# A nanobody against a cupredoxin domain-containing protein

A leucine in a surface loop, with a phenylalanine beside it and charged residues around it, marks this site on a cupredoxin domain-containing protein from Sphingomonadaceae. The binder is a 125-residue nanobody. All structures and outcomes here are model predictions, and experiments might show otherwise.

Target: MAWSRAIAHVSVAAVLFAVTGEAAGESVSGRQSRTFTIVIDKMAFGSASPDLRVGDAVVWINRDLFRHTATALDKSFDVDLEPGKSARITLTRPGVIAFVCRYHPGMKGKLQVHERR

Starting nanobody: QVQLQESGGGLVQAGGSLRLSCAASGHTFAIFQAGWFRQAPGKEREFVGAIGWNGDSTSYADSVKDRFTISRDNAKNTVYLEMNNLKPEDTAVYYCAAKTPNVVFRLGFLGAYYWGQGTQVTVSS

The two are predicted to dock like this:
Amino acid sequence: MAWSRAIAHVSVAAVLFAVTGEAAGESVSGRQSRTFTIVIDKMAFGSASPDLRVGDAVVWINRDLFRHTATALDKSFDVDLEPGKSARITLTRPGVIAFVCRYHPGMKGKLQVHERR
Amino acid sequence: QVQLQESGGGLVQAGGSLRLSCAASGHTFAIFQAGWFRQAPGKEREFVGAIGWNGDSTSYADSVKDRFTISRDNAKNTVYLEMNNLKPEDTAVYYCAAKTPNVVFRLGFLGAYYWGQGTQVTVSS
Repeated sequence: MAWSRAIAHVSVAAVLFAVTGEAAGESVSGRQSRTFTIVIDKMAFGSASPDLRVGDAVVWINRDLFRHTATALDKSFDVDLEPGKSARITLTRPGVIAFVCRYHPGMKGKLQVHERR
Repeated sequence: QVQLQESGGGLVQAGGSLRLSCAASGHTFAIFQAGWFRQAPGKEREFVGAIGWNGDSTSYADSVKDRFTISRDNAKNTVYLEMNNLKPEDTAVYYCAAKTPNVVFRLGFLGAYYWGQGTQVTVSS
């Protein structure tokens, strides 16, 4: 349903926390959304979980002294991280999503995102 | 395992220039990135710029791009920060940082790198 997607997560998570407790208890398929971490280190992206699904979150953490981005080629996400910073995205579409660092063209990776069940 | 010592700070008028030095000692062969951060009173330490220890890659914060240049002299195990067209907003303690392959991030941001003791830069208007 449309209201349980990206916009609802931002606004509804705050409301549900205040009124009904954990927003995670309203997962569409009965499966809780999970959070996965990808670390950027040594001019490379860390490995992505093979189990990502629509609705899961990815936290990107930059451990290099260099500024990096994780930029999806389909524009579904773009995080820009100074050294030591992190950012969270929510996966919104299934499929293979290629991504790059815009500052370092040899830095690239892929996410395999399964459909929500 | 790595010690860092900054030097070259001081008082300078707006529009002036300074060059900071950071001498590394200890297990310097393990360093693969080095850089500069700064901290103004009451503010968090912020990124200024970084350089690869054995490559030509550099990275700069937007606020200093085109005014500051990082370079290195590996024979002296030293990294430099050349600061031009200085502004009062550049007033801060400048810290050198170095990164090795060791697992440092378990200790938080201040423990993520080796740090020098800092050198004061004051830009007067």

Numbering runs sequentially along each chain, not by an antibody scheme. At the start, that leucine, target L65, lies against binder Q33, F37, A50, K99 and Y113, while target F66 meets binder Q33, A50, S57 and S59. Each step makes one or more swaps in the working design, the best nanobody so far.

## The contacts around target L65 and F66

Q: Is S59R expected to increase affinity for the target?

A: No, a large decrease is expected. Binder S59, in CDR2, rests against target F66 and hydrogen-bonds to the backbone of target R67. The variant has no reliable pose, perhaps because arginine is too bulky here.

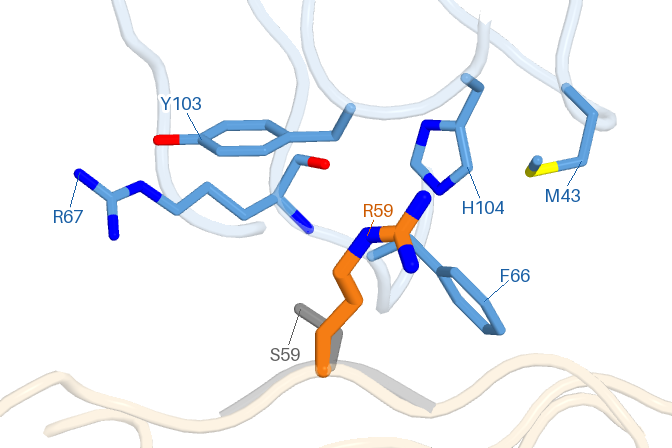
S59R laid onto the earlier pose, with the old side chain gray, the new one orange and target residues, including F66 and R67, blue. Throughout, dashed lines are the polar contacts of just the one model drawn; some don't hold up in repeat predictions, and the text doesn't count them.

Q: Would the Y113Q variant outcompete the working design?

A: No, it is predicted to lose badly. The ring of binder Y113, in CDR3, covers target L65. Polar glutamine probably suits that leucine less well, and no clear binding mode emerges.

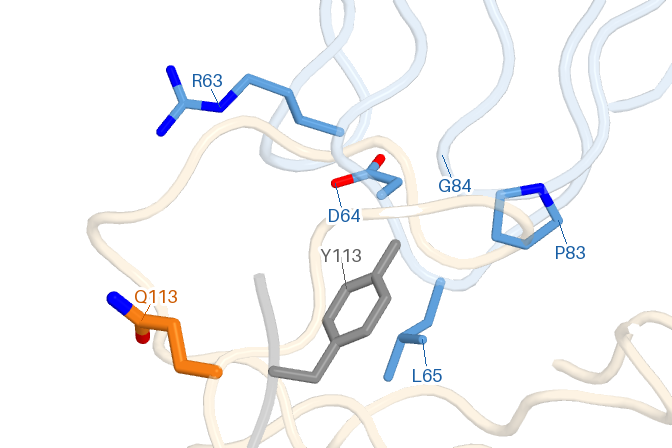
Y113Q laid onto the earlier pose, near target D64 and L65.

Q: Is F32V+Y113E predicted to bind worse than the working design?

A: Yes, worse, with an uncertain pose. The swaps remove the CDR1 ring lying against target K42 and the tyrosine on target L65. Either loss could be responsible.

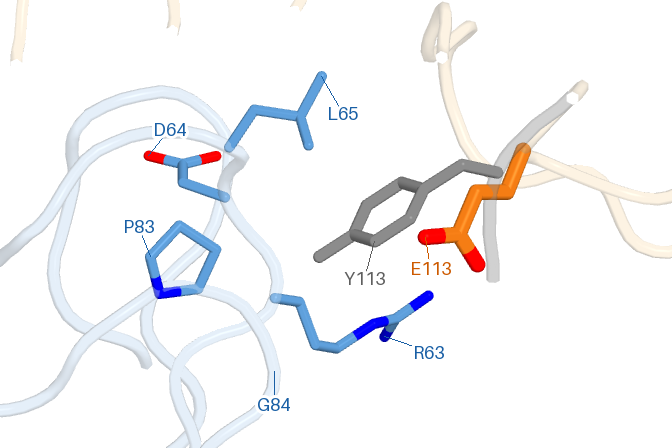
Y113E laid onto the earlier pose, near target D64 and L65.

Q: Does T58V+P101I+F109K+Y113N compromise predicted binding?

A: Yes, it does. Binder T58 and P101 only graze target F66 and K42, whereas binder F109 and Y113 lie against target G84 and L65. Trading those rings for polar groups may be the cost, but the variant cannot be placed reliably.

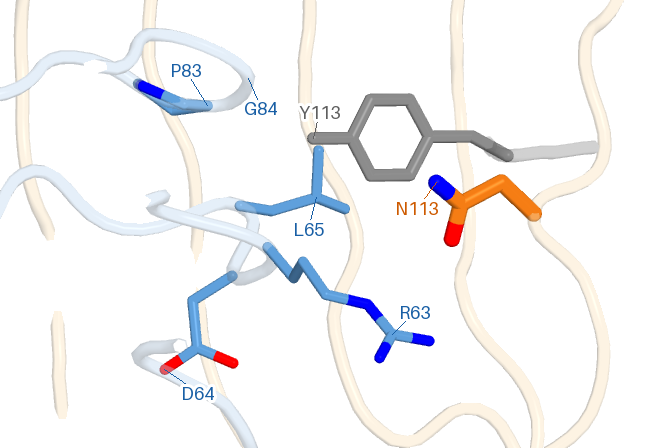
Y113N laid onto the earlier pose, near target L65 and G84.

Q: Is S59L+V104D likely to hurt the interaction?

A: Yes, weaker binding is predicted, and the pose is doubtful. Binder V104 has no lasting target contact, so suspicion falls on leucine crowding target F66, though the swaps are not separated.

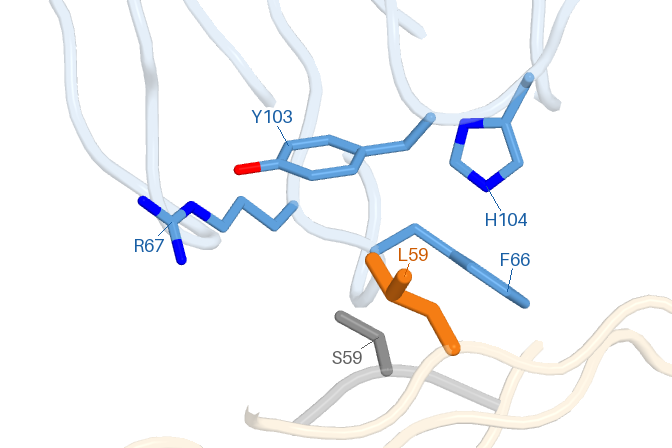
S59L beside target F66 and R67.

Q: Is the computed effect of G35F on affinity positive, negative or null?

A: Strongly negative. Binder G35, in CDR1, just reaches target L65. A phenyl ring plausibly fills the space that leucine needs, and no dependable pose remains.

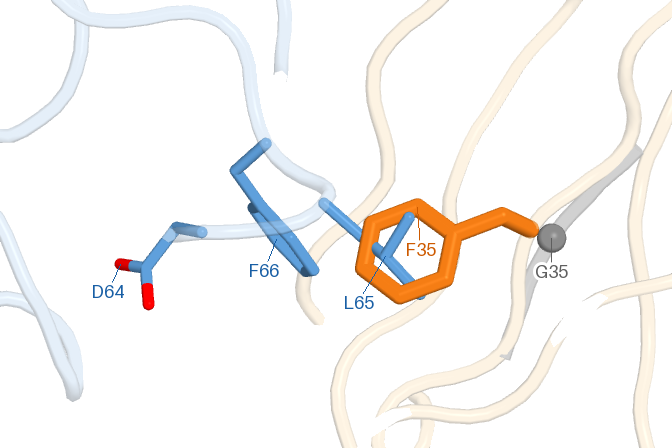
G35F laid onto the earlier pose, near target L65 and F66.

Q: Is S57R+Y113R expected to increase affinity?

A: No, a large decrease is expected. Binder S57 contacts target F66, and binder Y113 contacts target L65. Long, charged arginines probably suit this hydrophobic pair poorly, although their placement is uncertain.

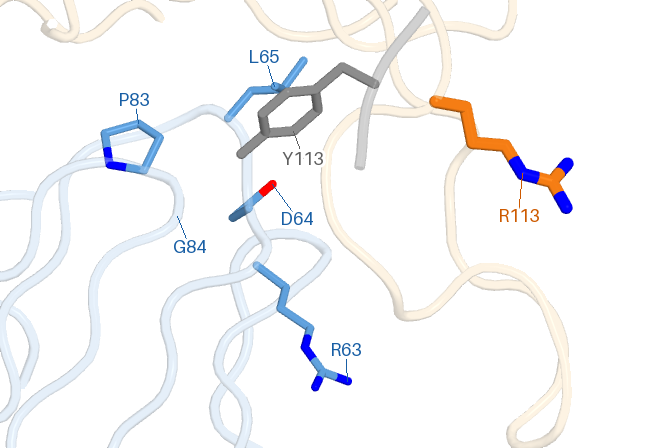
Y113R beside target R63, D64 and L65.

Q: Would the Q33A variant outcompete the working design?

A: No, it is predicted to fall far behind. Binder Q33, in CDR1, lies along target D64, L65 and F66 and hydrogen-bonds to the L65 backbone. Alanine has neither that reach nor the amide, which may explain why no convincing pose appears.

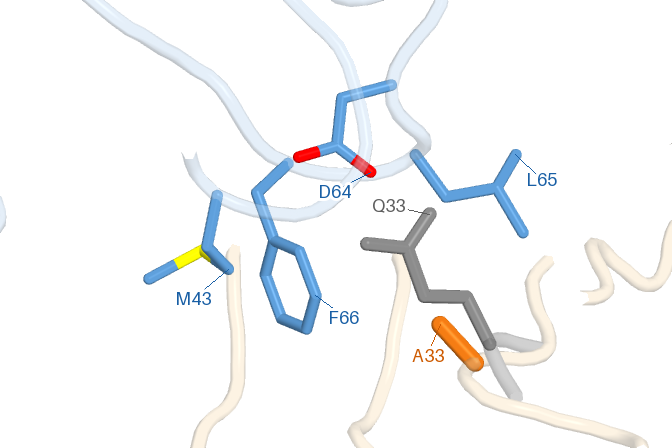
Q33A beside target D64, L65 and F66.

Q: Is S59G predicted to bind worse than the working design?

A: No, better, and S59G is carried forward. Glycine gives up serine's hydrogen bond to the backbone of target R67 and only brushes target F66. Lost contacts do not explain a gain, but the arginine and leucine results suggest that room matters here.

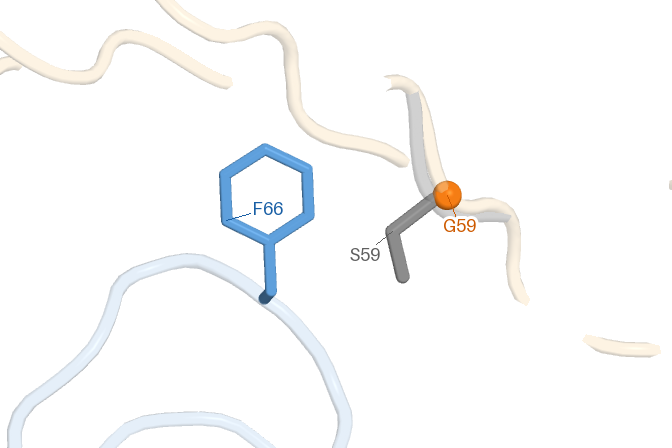
S59G beside target F66, with the old binder laid onto the new pose.

## The acidic edge and target M43

Q: Does K99R+Y113P compromise predicted binding?

A: No, it improves it, and both swaps stay. Binder K99, in CDR3, forms a salt bridge with target D41. In a shifted pose, R99 bridges to target D64 as well and hydrogen-bonds to the backbone of target R63, as suits arginine's broad guanidinium group. Binder P113 keeps a nonpolar contact with target L65 but loses the hydrogen bonds that Y113 by now makes to the backbone of target R63 and D64. Neither swap can be credited alone.

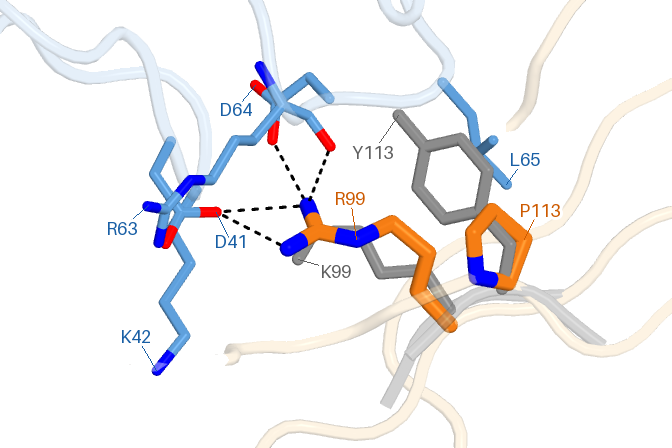
K99R+Y113P near target D41, D64 and L65, with the old binder laid onto the new pose.

Q: Is G52L+G55D likely to hurt the interaction?

A: No, it is predicted to help, and both join the working design. Binder G52, in CDR2, hardly reaches target F66, while L52 nestles against target M43 and F66. Binder S57 loses its packing against F66, and D55 makes no stable contact. Added hydrophobic burial is a plausible cause, though leucine is not tested alone.

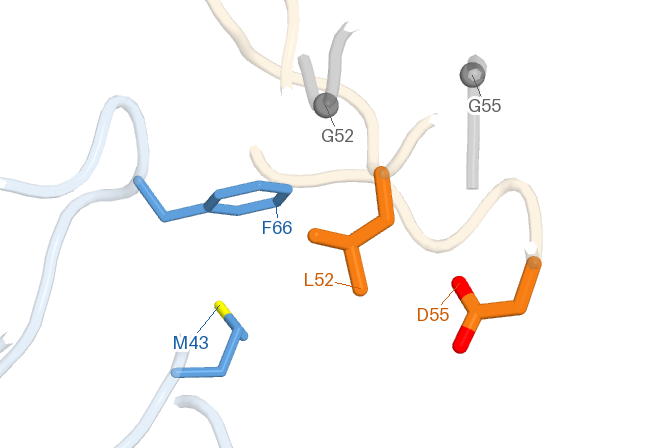
G52L+G55D with target M43 and F66.

## The core of the interface

Q: Is the computed effect of Q33K+I51F+R99K+L110Q positive, negative or null?

A: Strongly negative, with no trustworthy pose. Binder Q33 now hydrogen-bonds to target D64 as well as the L65 backbone, and binder R99 spans target D41 and D64. Lysines may reproduce neither arrangement. Binder I51 and L110 have only marginal contacts to lose.

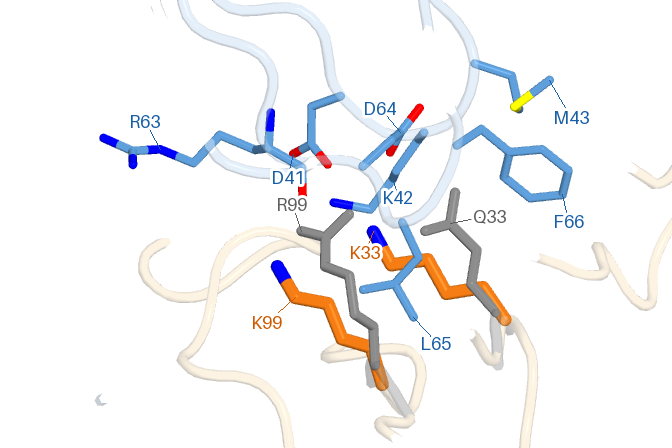
Q33K+R99K laid onto the earlier pose, near target D41, D64 and L65.

Q: Is F32L+Q33F+I51V+G59S expected to increase affinity?

A: No, a large decrease is expected. The binder loses its ring on target K42 and its amide at target L65, while positions 51 and 59 change beside target F66. Without a settled pose, the blame cannot be divided.

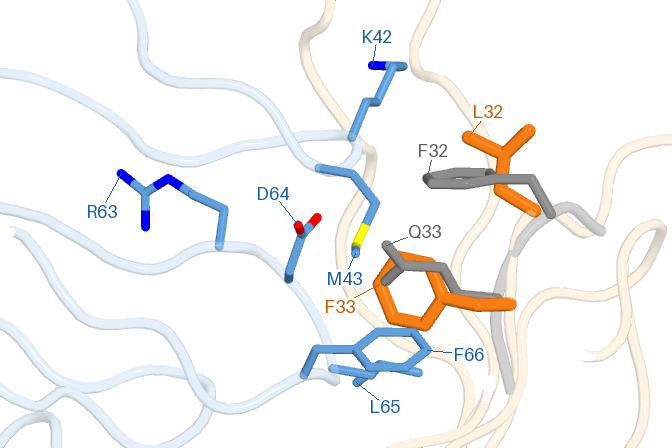
Q33F+F32L laid onto the earlier pose, near target K42, L65 and F66.

Q: Would Q33L+A97W+R99M+F109V outcompete the working design?

A: No, it is predicted to lose heavily. The polar bonds of binder Q33 and R99 vanish, and tryptophan may be too large where binder A97 meets target L65. The nanobody adopts a different pose, in which W97 has no regular partner and L33, M99 and V109 merely skim target L73, R102 and Y103.

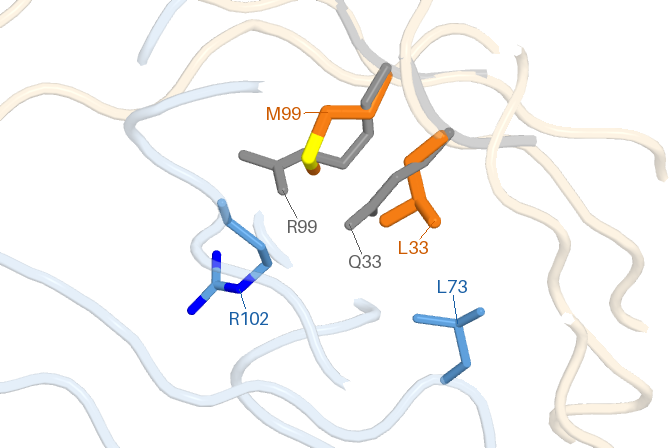
Q33L+R99M near target L73 and R102, with the old binder laid onto the new pose.

Q: Is L52P+T58S+G59L+G111R predicted to bind worse than the working design?

A: Yes, far worse, and its pose is unresolved. Binder T58 and G111 contribute little direct contact. Likelier causes are removing binder L52 from target M43 and F66 and adding bulk at binder position 59.

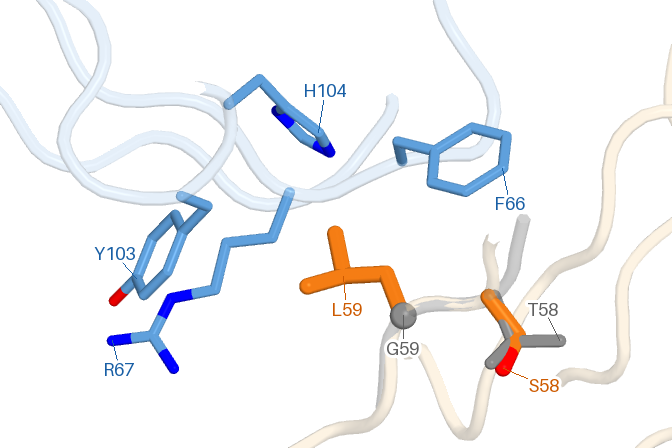
G59L+T58S laid onto the earlier pose, near target F66 and R67.

## Target K42 and the rim

Q: Does T100V+P101V+G108R+A112P compromise predicted binding?

A: No, it improves it, and all four are kept. None of the old CDR3 residues holds a target contact, and of the new ones only R108 grazes target K42. Elsewhere, binder F47 gains contact with target E82 and binder L110 with target K42, while binder Q33 loses its hydrogen bond to target D64. The benefit may be indirect, through loop shape.

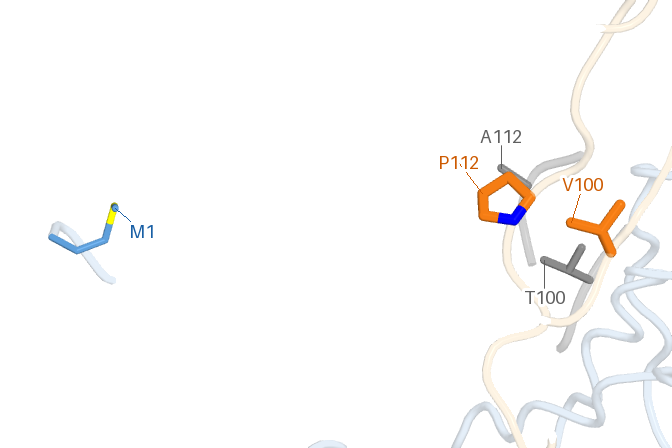
A112P+T100V with target M1.

Q: Is F32V+L52T likely to hurt the interaction?

A: Yes, it is predicted to hurt greatly. Binder V32 lets go of target K42, and binder T52 keeps target F66 but loses M43. Binder F47 also slips off target E82. Q33 regains its bond to target D64, but that apparently cannot offset the lost packing.

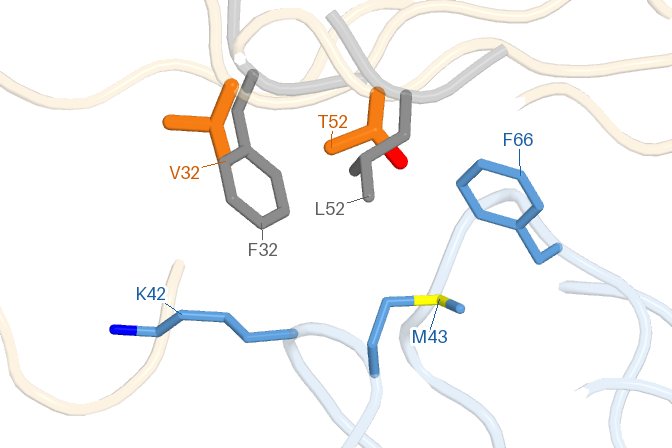
L52T+F32V with target K42, M43 and F66.

Q: Is the computed effect of F32Y+S57E+R108W+P113F positive, negative or null?

A: Strongly negative. Binder Y32 still meets target K42, E57 makes only glancing contacts, and W108 holds none. Binder F113 spreads over target R63, D64 and L65, and binder Q33 again bonds to D64. However, the salt bridges from binder E44, D62 and R99 to target K85, R67 and D64, respectively, break, which may outweigh those gains.

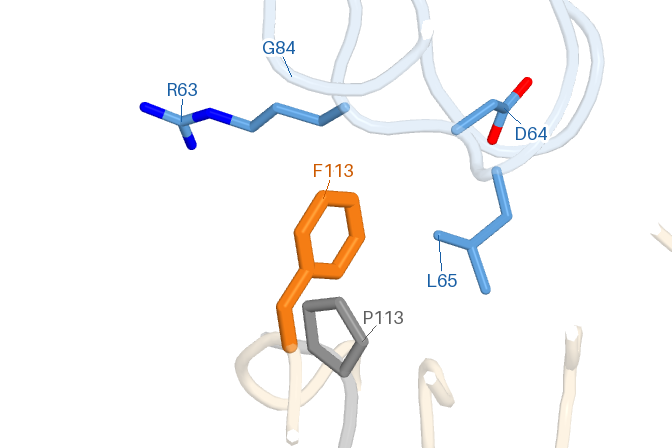
P113F beside target R63, D64 and L65.

## The whole interface

The best design carries G52L+G55D+S59G+K99R+T100V+P101V+G108R+A112P+Y113P. It is predicted to bind far better than the start, with a confidently modelled interface.

Final nanobody: QVQLQESGGGLVQAGGSLRLSCAASGHTFAIFQAGWFRQAPGKEREFVGAILWNDDSTGYADSVKDRFTISRDNAKNTVYLEMNNLKPEDTAVYYCAARVVNVVFRLRFLGPPYWGQGTQVTVSS

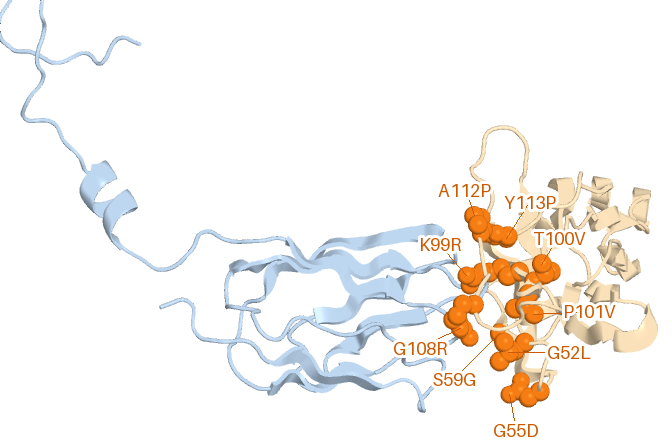
The final complex, with the target pale blue, the binder pale orange and side chains that differ from the start as orange spheres.

The predictions favor a nonpolar pocket for target L65, formed by binder F37, A50, A97 and P113, with Q33 hydrogen-bonding to that leucine's backbone. On the binder, they also favor leucine at 52 for target M43 and F66, phenylalanine at 32 with L110 for target K42, and arginine at 99 for target D41 and D64. Framework F47 adds packing, while binder E44 and D62 pair with target K85 and R67.

They disfavor bulk at binder positions 35 and 59, where glycine does best, and probably at 97. They also weigh against replacing Q33, placing strongly polar or charged side chains at 113, and gaining packing at the expense of salt bridges. Many of these preferences rest on grouped swaps, so the firmest are those at 33, 35, 59 and 113, where single swaps are tested.